# Minibinder swaps against a Caulobacteraceae glycosyltransferase 2-like protein

A tyrosine on a target helix, touched by both binding helices of the starting minibinder, marks this site. The target is the glycosyltransferase 2-like domain-containing protein from Caulobacteraceae bacterium.

Target sequence: MKEMIILVPTRGRPSNAVELLAEHDKLSTHSDILFVIDANDPEHNQYELQVGRDKCMTIENETRGMAYPINKAASAIVKKGEYKYFAFLGDDHRPRTAGWDDLLIQAMAKRPSMAYGNDLLQGKRLPTMITMTSDIVKALDGMVPPKMKHLYLDNFWKKLGEDLGALTYLDDVIVEHMHPIAGKAEWDEGYKEVNATEIYAFDALAYQNYIQSEAYELLKRKLRP

Starting binder, 63 residues: MDESRIELAIEAISKEFGLTEDQAKFLRKIFTAFVKGYDGGDFERAIETAEDMANDVKYRGPR

In silico complex, binder last:
């Protein structure tokens, strides 16, 4: 059992999970990886066959976004108390720096802490991948605000980390984001669906409502000395 | 928030982020949808949201 658990929500793209697992096996030293699969995904069995059943967790997910399965997986795992750190990667992320996970863990010596690497797309502007200490996951009972679907998760992570004075960016730790806008992957229906107008508007509202809410103020108080 | 304030904000933000015509059109679409649901909200936070949206459209987007 390693120090960090990486949660990877994924749907309809088992080859992405295989490629990510290969980079994780090659370059990671301090983390376990878990693919969080929608129960109604037609490709569900292909994930288990190709990355191994022991690396999959199945979630009943009716939202077609990654926020709900991340929260369900993180909540279940943090209650076991087995990991000091939690990470999010999309199935289209690729670690490129040897020991990338250990380097991010070293940046999180204090609690609470959050750290992220350079995705070669947003860089410092947004943590499209994130690592955090388990006290954050426990306090949030997840990794992202409830009721969000897919977008603005990285905006939330940046906002929380900055508000806590606990966010570290490591420019030399490369976790490449293979997003179609960078010309590194093809546009498929999954990318089009989650980037639709209604998802942007819904998640922008959910994000703004949450960061202005009493629940967010209580979260920050739980995480401050 | 009225339509002319939305148009001025979109034009200014699109120029600031160097959005293409198609990207600016998409930004207008998603911000207008957001504003319809963001009643009683702070105008400065609405503008922050438009800037966050512009960054996403520029670097993550759809067209």
């Amino acid at each position: 059992m390693k120090e960090m658990i990486i949660l990877v929500p994924t749907r309809g793209r088992p080859s992405n999970a295989v490629e990510l697992l290969a980079e994780h096996d090659k370059l990671s030293t301090h983390s376990d990886i878990l693919f969080v699969i929608d129960a109604n995904d037609p490709e569900h069995n292909q994930y288990e066959l190709q990355v191994g059943r022991d690396k999959c967790m199945t979630i009943e997910n009716e939202t077609r976004g990654m926020a709900y399965p991340i929260n369900k997986a993180a909540s279940a795992i943090v209650k076991k108390g087995e990991y000091k750190y939690f990470a999010f990667l999309g199935d289209d992320h690729r670690p490129r720096t040897a020991g990338w996970d250990d380097l991010l863990i070293q940046a999180m010596a204090k609690r609470p802490s959050m750290a992220y690497g350079n995705d070669l797309l947003q860089g410092k502007r947004l943590p499209t991948m994130i690592t955090m200490t388990s006290d954050i996951v426990k306090a949030l009972d997840g990794m992202v605000p409830p009721k969000m679907k897919h977008l603005y998760l990285d905006n939330f992570w940046k906002k929380l980390g900055e508000d806590l004075g606990a966010l570290t960016y490591l420019d030399d730790v490369i976790v490449e984001h293979m997003h179609p806008i960078a010309g590194k992957a093809e546009w498929d229906e999954g990318y089009k669906e989650v980037n639709a107008t209604e998802i942007y508007a819904f998640d922008a509202l959910a994000y703004q409502n949450y960061i202005q809410s009493e629940a967010y103020e209580l979260l920050k108080r739980k995480l401050r000395p | 928030m009225d339509e002319s304030r939305i148009e001025l904000a979109i034009e200014a933000i699109s120029k600031e982020f160097g959005l293409t015509e198609d990207q600016a059109k998409f930004l207008r679409k998603i911000f207008t949808a957001f504003v319809k649901g963001y009643d009683g909200g702070d105008f400065e936070r609405a503008i922050e949201t438009a800037e966050d949206m512009a960054n996403d459209v520029k670097y993550r987007g759809p067209r």

Every structure and effect on binding here comes from computation rather than experiment.

That tyrosine is target Y200, contacted by binder F26 and I30 from helix 2 and D56 from helix 3. Below, residues numbered above 63 belong to the target and the rest to the binder. Each candidate is built from and compared with the parent sequence, the best design so far.

## Candidate 1: T49->L

Binding-wise, the T49->L variant is predicted to be impaired. T49, on helix 3, hydrogen-bonds to target Q208. Leucine lacks the hydroxyl for that bond, a plausible cause, though the variant cannot be placed reliably on the target.

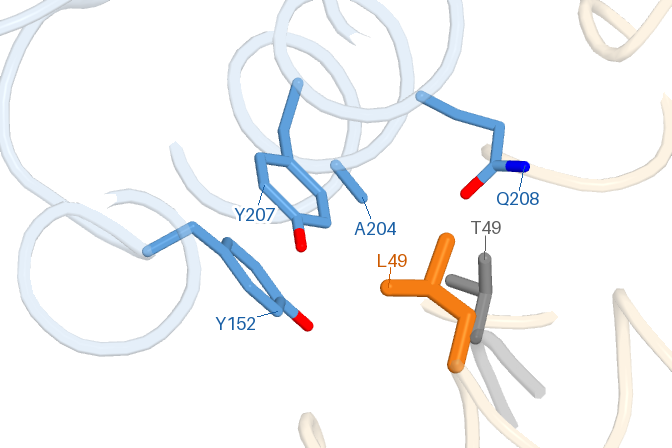
T49->L near target Y152, Y207 and Q208, with the old side chain gray, the new one orange and target residues blue. Throughout, dashed lines are the polar contacts of just the one model drawn; only those that persist from model to model count as bonds in the text.

## Candidate 2: K29->Y, T49->L, R60->N, G61->V

The mutant carries K29->Y, T49->L, R60->N and G61->V; predicted target binding is diminished. In the parent sequence, K29 lies against target T197, R60 forms a salt bridge with D154, and loop residue G61 only grazes the surface. Asparagine cannot keep that charge pair, and T49->L is already unfavorable alone. With the bound arrangement uncertain, the loss cannot be apportioned.

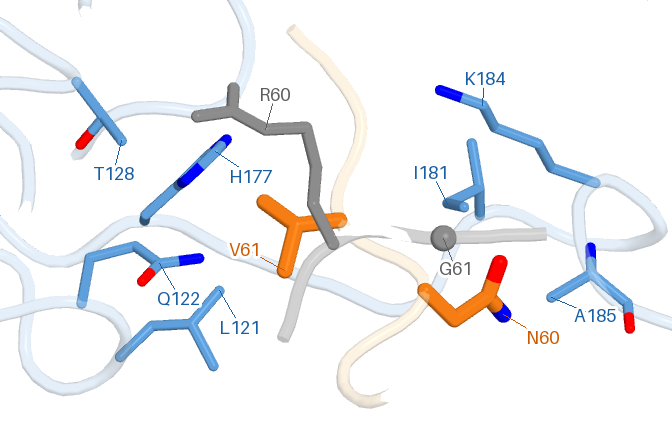
R60->N and G61->V near target L121, Q122, H177 and I181.

## Candidate 3: Y38->K

In the presence of Y38->K, modeled binding appears diminished. Loop residue Y38 rests on target L205 and hydrogen-bonds to Q212. A flexible, charged lysine may cover leucine less well than a ring does, but no dependable complex emerges to check this.

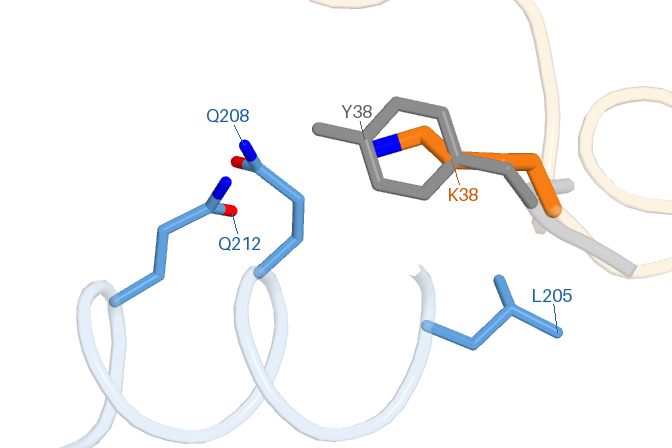
Y38->K near target L205, Q208 and Q212.

## Candidate 4: D56->H

Modeling suggests that, upon D56->H, the binder gains affinity. On helix 3, aspartate contacts target Y200; histidine keeps that contact, reaches Y152 and hydrogen-bonds to N155. Binder D52 also settles against Y152, while Y38 loses its bond to Q212.

A polar ring plausibly suits this mix of tyrosines and an amide, and removing negative charge near target D154 may help. This candidate becomes the parent sequence.

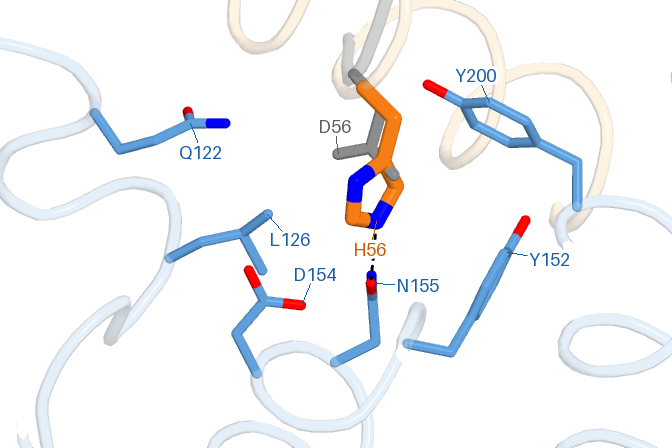
D56->H among target Y152, D154, N155 and Y200.

## Candidate 5: R60->Y

The binder is modified through R60->Y, and its predicted affinity holds steady. Arginine's salt bridge to target D154 and the backbone hydrogen bond to H179 give way to tyrosine packing against L121, H177 and P180. Elsewhere, F26 gains packing and Y38 regains Q212, while D52 loses Y152 and Y59 loses R125. The gains and losses seem to cancel, and the parent sequence keeps R60.

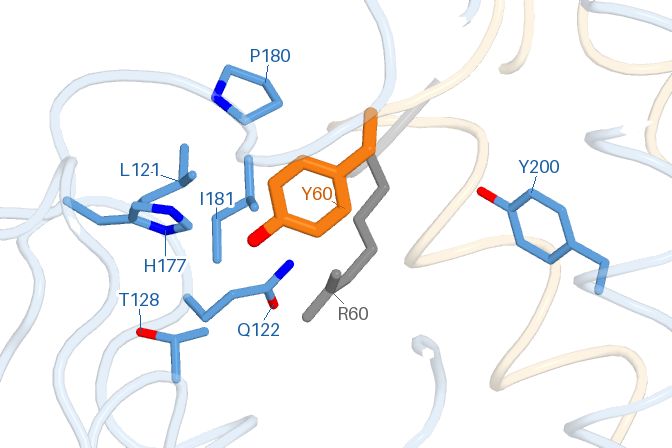
R60->Y near target L121, H177 and P180.

## Candidate 6: A33->L, F34->Q, H56->F, Y59->R

Binding-wise, the variant with A33->L, F34->Q, H56->F and Y59->R is predicted to be severely impaired. A33 has little contact to lose, but F34 covers target A204, L205 and Q208, H56 bonds to N155, and Y59 leans on Q122 and R125. Removing two aromatic rings and histidine's hydrogen bond could all contribute. The geometry is unresolved, and no swap is isolated.

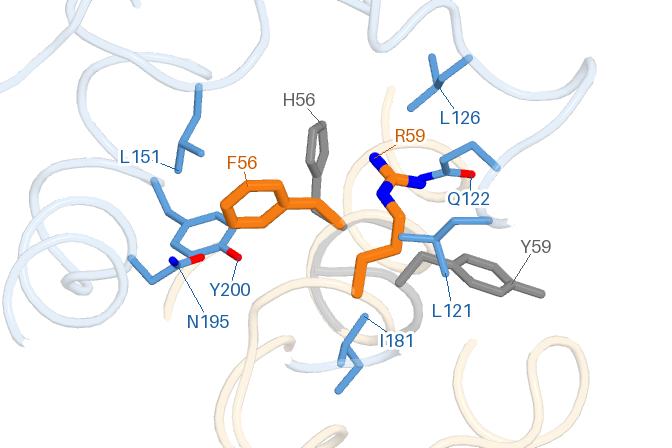
H56->F and Y59->R, with the variant overlaid on the earlier design's pose, near target L121, Q122, L126 and Y200.

## Candidate 7: Y59->L

The mutant carries Y59->L; computed target binding is diminished. On helix 3, Y59 offers a broad, flat face to target Q122 and R125. The variant has no trustworthy placement, but the outcome suggests that hydrophobicity alone cannot replace that ring.

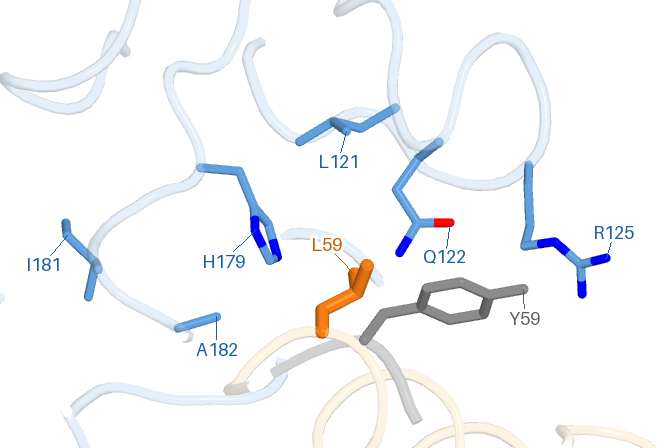
Y59->L near target L121, Q122 and R125.

## Candidate 8: D52->V

In the presence of D52->V, predicted binding appears diminished. Valine keeps this helix 3 position's contact with target Y152 and adds N155. Binder F26 and R63 also gain contacts, while Y59 loses R125. These changes do not clearly explain the decline; valine's beta-branching, often unfavorable in helices, may contribute.

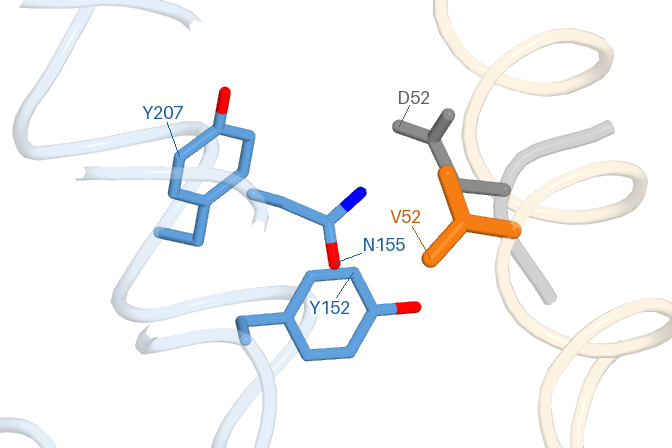
D52->V near target Y152, N155 and Y207.

## Candidate 9: K29->E

Modeling suggests that, upon K29->E, the binder retains its affinity. Lysine on helix 2 lies against target T197, which glutamate only brushes. Neither that packing nor the positive charge seems essential in this background. The swap is not carried forward.

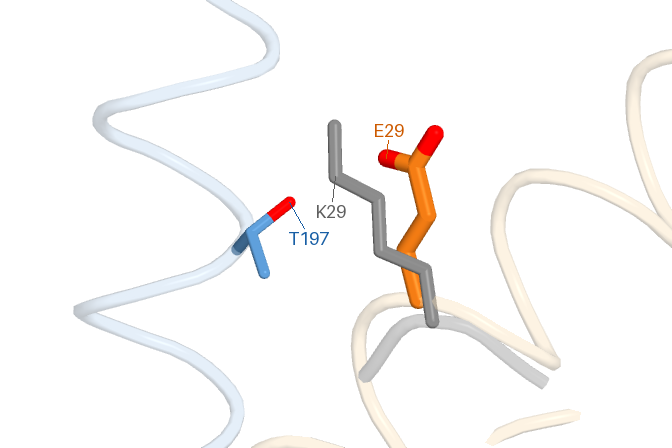
K29->E beside target T197.

## Candidate 10: Y59->K

The binder is modified through Y59->K, and its predicted affinity falls sharply. The ring that meets target Q122 and R125 is gone, and the model finds no convincing binding mode. Positive charge near R125 may explain why lysine fares worse than leucine.

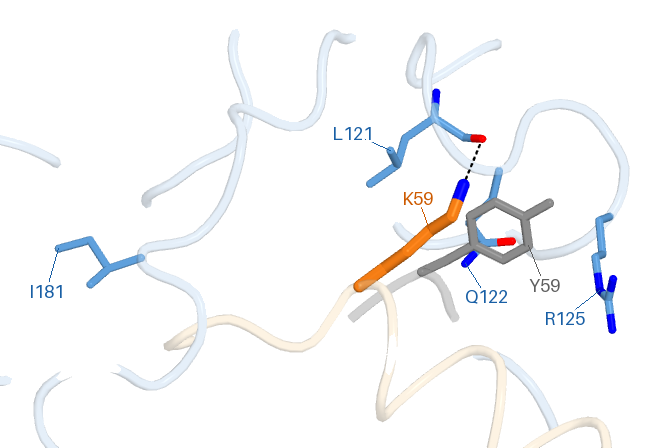
Y59->K near target L121, Q122 and R125.

## Candidate 11: F34->Q, T49->V, M53->H, G61->A

Binding-wise, the variant with F34->Q, T49->V, M53->H and G61->A is predicted to be greatly impaired. Glutamine replaces the ring over target A204 and L205, and valine cannot make T49's side-chain bond to Q208. M53 and G61 have only marginal contacts in the parent sequence, and the new contacts are uncertain. F34->Q now features in two large losses, which is suggestive but does not isolate it.

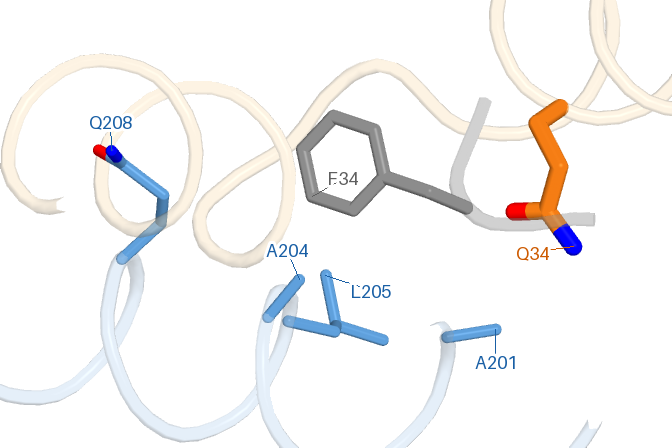
F34->Q, with the variant overlaid on the earlier design's pose, near target A201, A204, L205 and Q208.

## Candidate 12: H56->V

The mutant carries H56->V; predicted target binding is strongly diminished. Histidine touches target Y152 and Y200 and bonds to N155. Valine has no polar group and is probably too short to span the tyrosines, although no reliable structure confirms this.

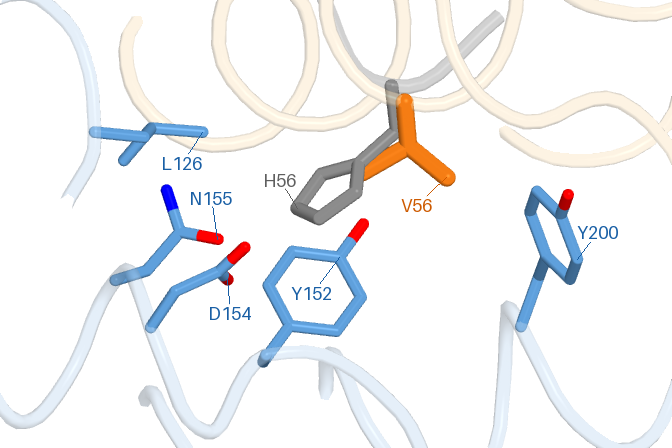
H56->V among target Y152, D154, N155 and Y200.

## Candidate 13: I30->Y

In the presence of I30->Y, modeled binding appears greatly diminished. I30 sits against target T197 and Y200, where helix meets helix. The variant's position is unsettled; one reading is that tyrosine is too bulky for the gap.

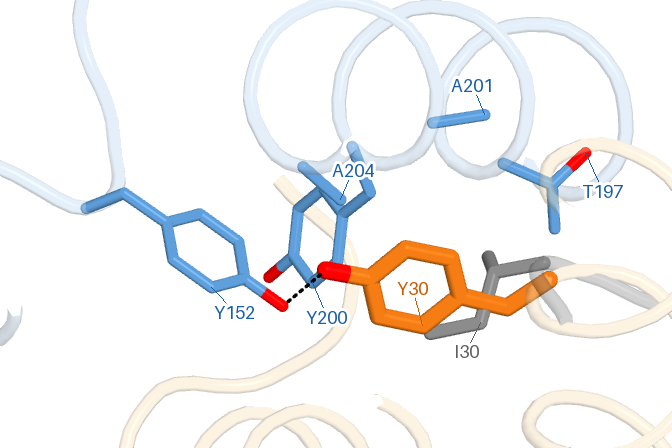
I30->Y near target T197, Y200, A201 and A204.

## Candidate 14: D52->M

Modeling suggests that, upon D52->M, the binder gains substantial affinity. Aspartate rests only on target Y152, whereas methionine also reaches N155, A204 and Y207. Its long, flexible, nonpolar chain plausibly fills space between the tyrosines that neither aspartate nor valine can.

Binder H56 gains a hydrogen bond to D154 while losing its packing with Y200, F26 picks up T197, and Y38 bonds to Q212 again. The new parent sequence carries M52 and H56.

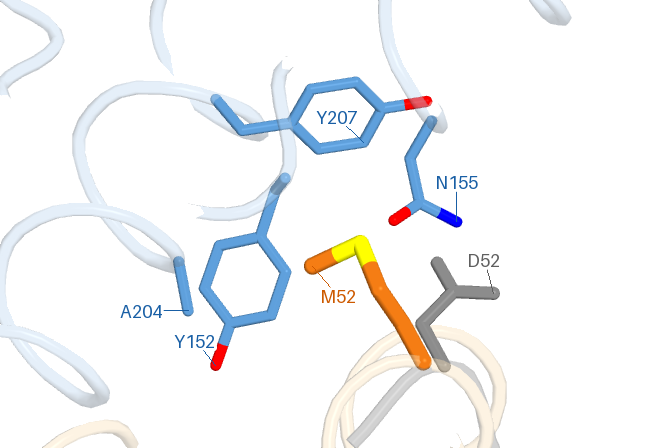
D52->M among target Y152, N155, A204 and Y207.

## Candidate 15: I30->A, A33->L, R45->S, R63->Q

The binder is modified through I30->A, A33->L, R45->S and R63->Q, and its predicted affinity rises. On helix 2, A30 keeps target T197 but releases Y200, while L33 meets T197 and E198 where alanine had hardly any contact. S45 largely gives up arginine's contact with Q212, and the previously unengaged terminal position, now Q63, skims K192, A196 and Y200.

Binder H56 and V57 now press against Y200 and Y38 against Q208, while M52 loses A204. Redistributing bulk along helix 2 may let helix 3 settle onto Y200, but no single swap can be credited. All four enter the parent sequence.

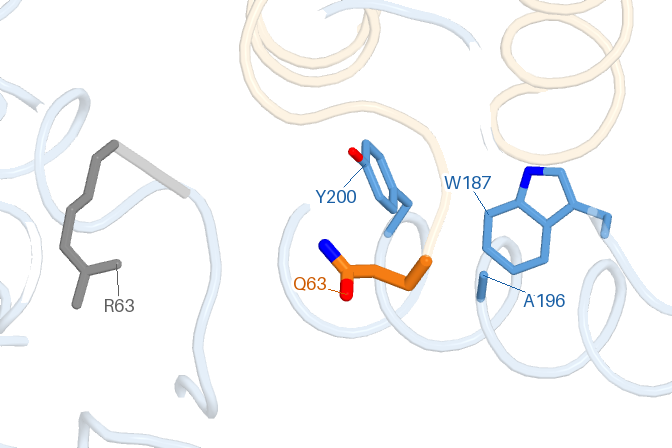
R63->Q, with the old binder overlaid on the new pose, near target W187, A196 and Y200.

## Candidate 16: V57->I

Binding-wise, the V57->I variant is predicted to be unchanged. Both side chains meet target Y200 from helix 3, and binder G61 loses its backbone hydrogen bond to that residue. The extra carbon seems to bring no net benefit, so V57 stays.

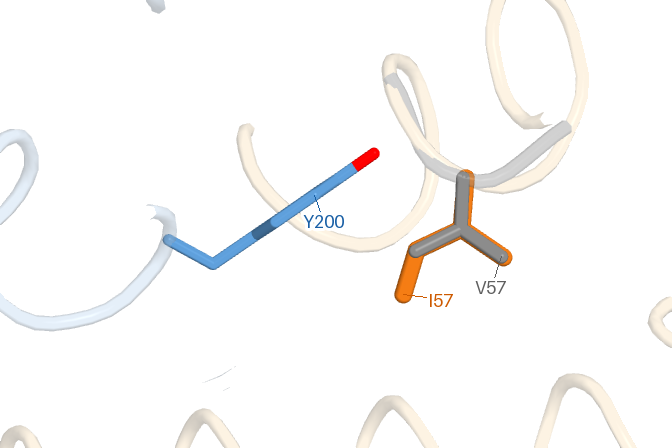
V57->I beside target Y200.

## The resulting design

Candidate 15 is the best overall, with a confidently modeled interface and far better predicted binding than the start. It carries I30->A, A33->L, R45->S, D52->M, D56->H and R63->Q.

Final sequence: MDESRIELAIEAISKEFGLTEDQAKFLRKAFTLFVKGYDGGDFESAIETAEMMANHVKYRGPQ

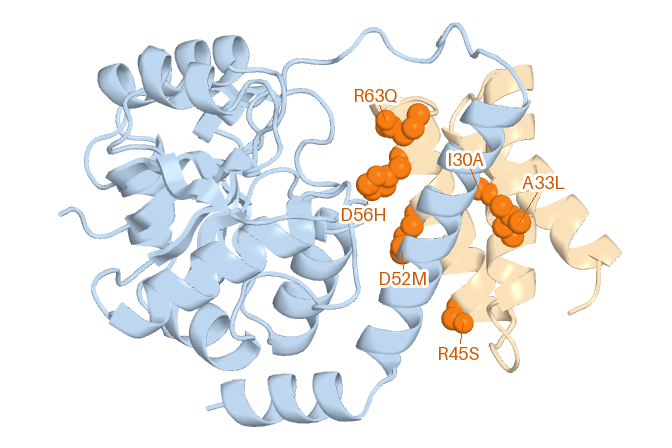
The final complex, with the target pale blue, the binder pale orange and side chains that differ from the start as orange spheres.

## What this target wants from a binder

The clearest preferences lie on binder helix 3. The predictions favor a long, flexible hydrophobe at 52 against target Y152 and Y207, and a hydrogen-bonding ring at 56 among Y152, D154, N155 and Y200. Aspartate and valine do worse at both positions. They also favor threonine's hydroxyl at 49 for Q208, and tyrosine at 59 beside Q122 and R125.

On helix 2 and the following loop, the favored design combines a small residue at 30 with leucine at 33, tested only within a group of swaps. It keeps aromatics at 26, 34 and 38 along the target helix, although only Y38 is tested alone. Positions 29, 57 and 60 each tolerate the single swap tried.

The predictions argue against a bulky ring at 30, lysine at 38 or 59, and leucine at 49 or 59.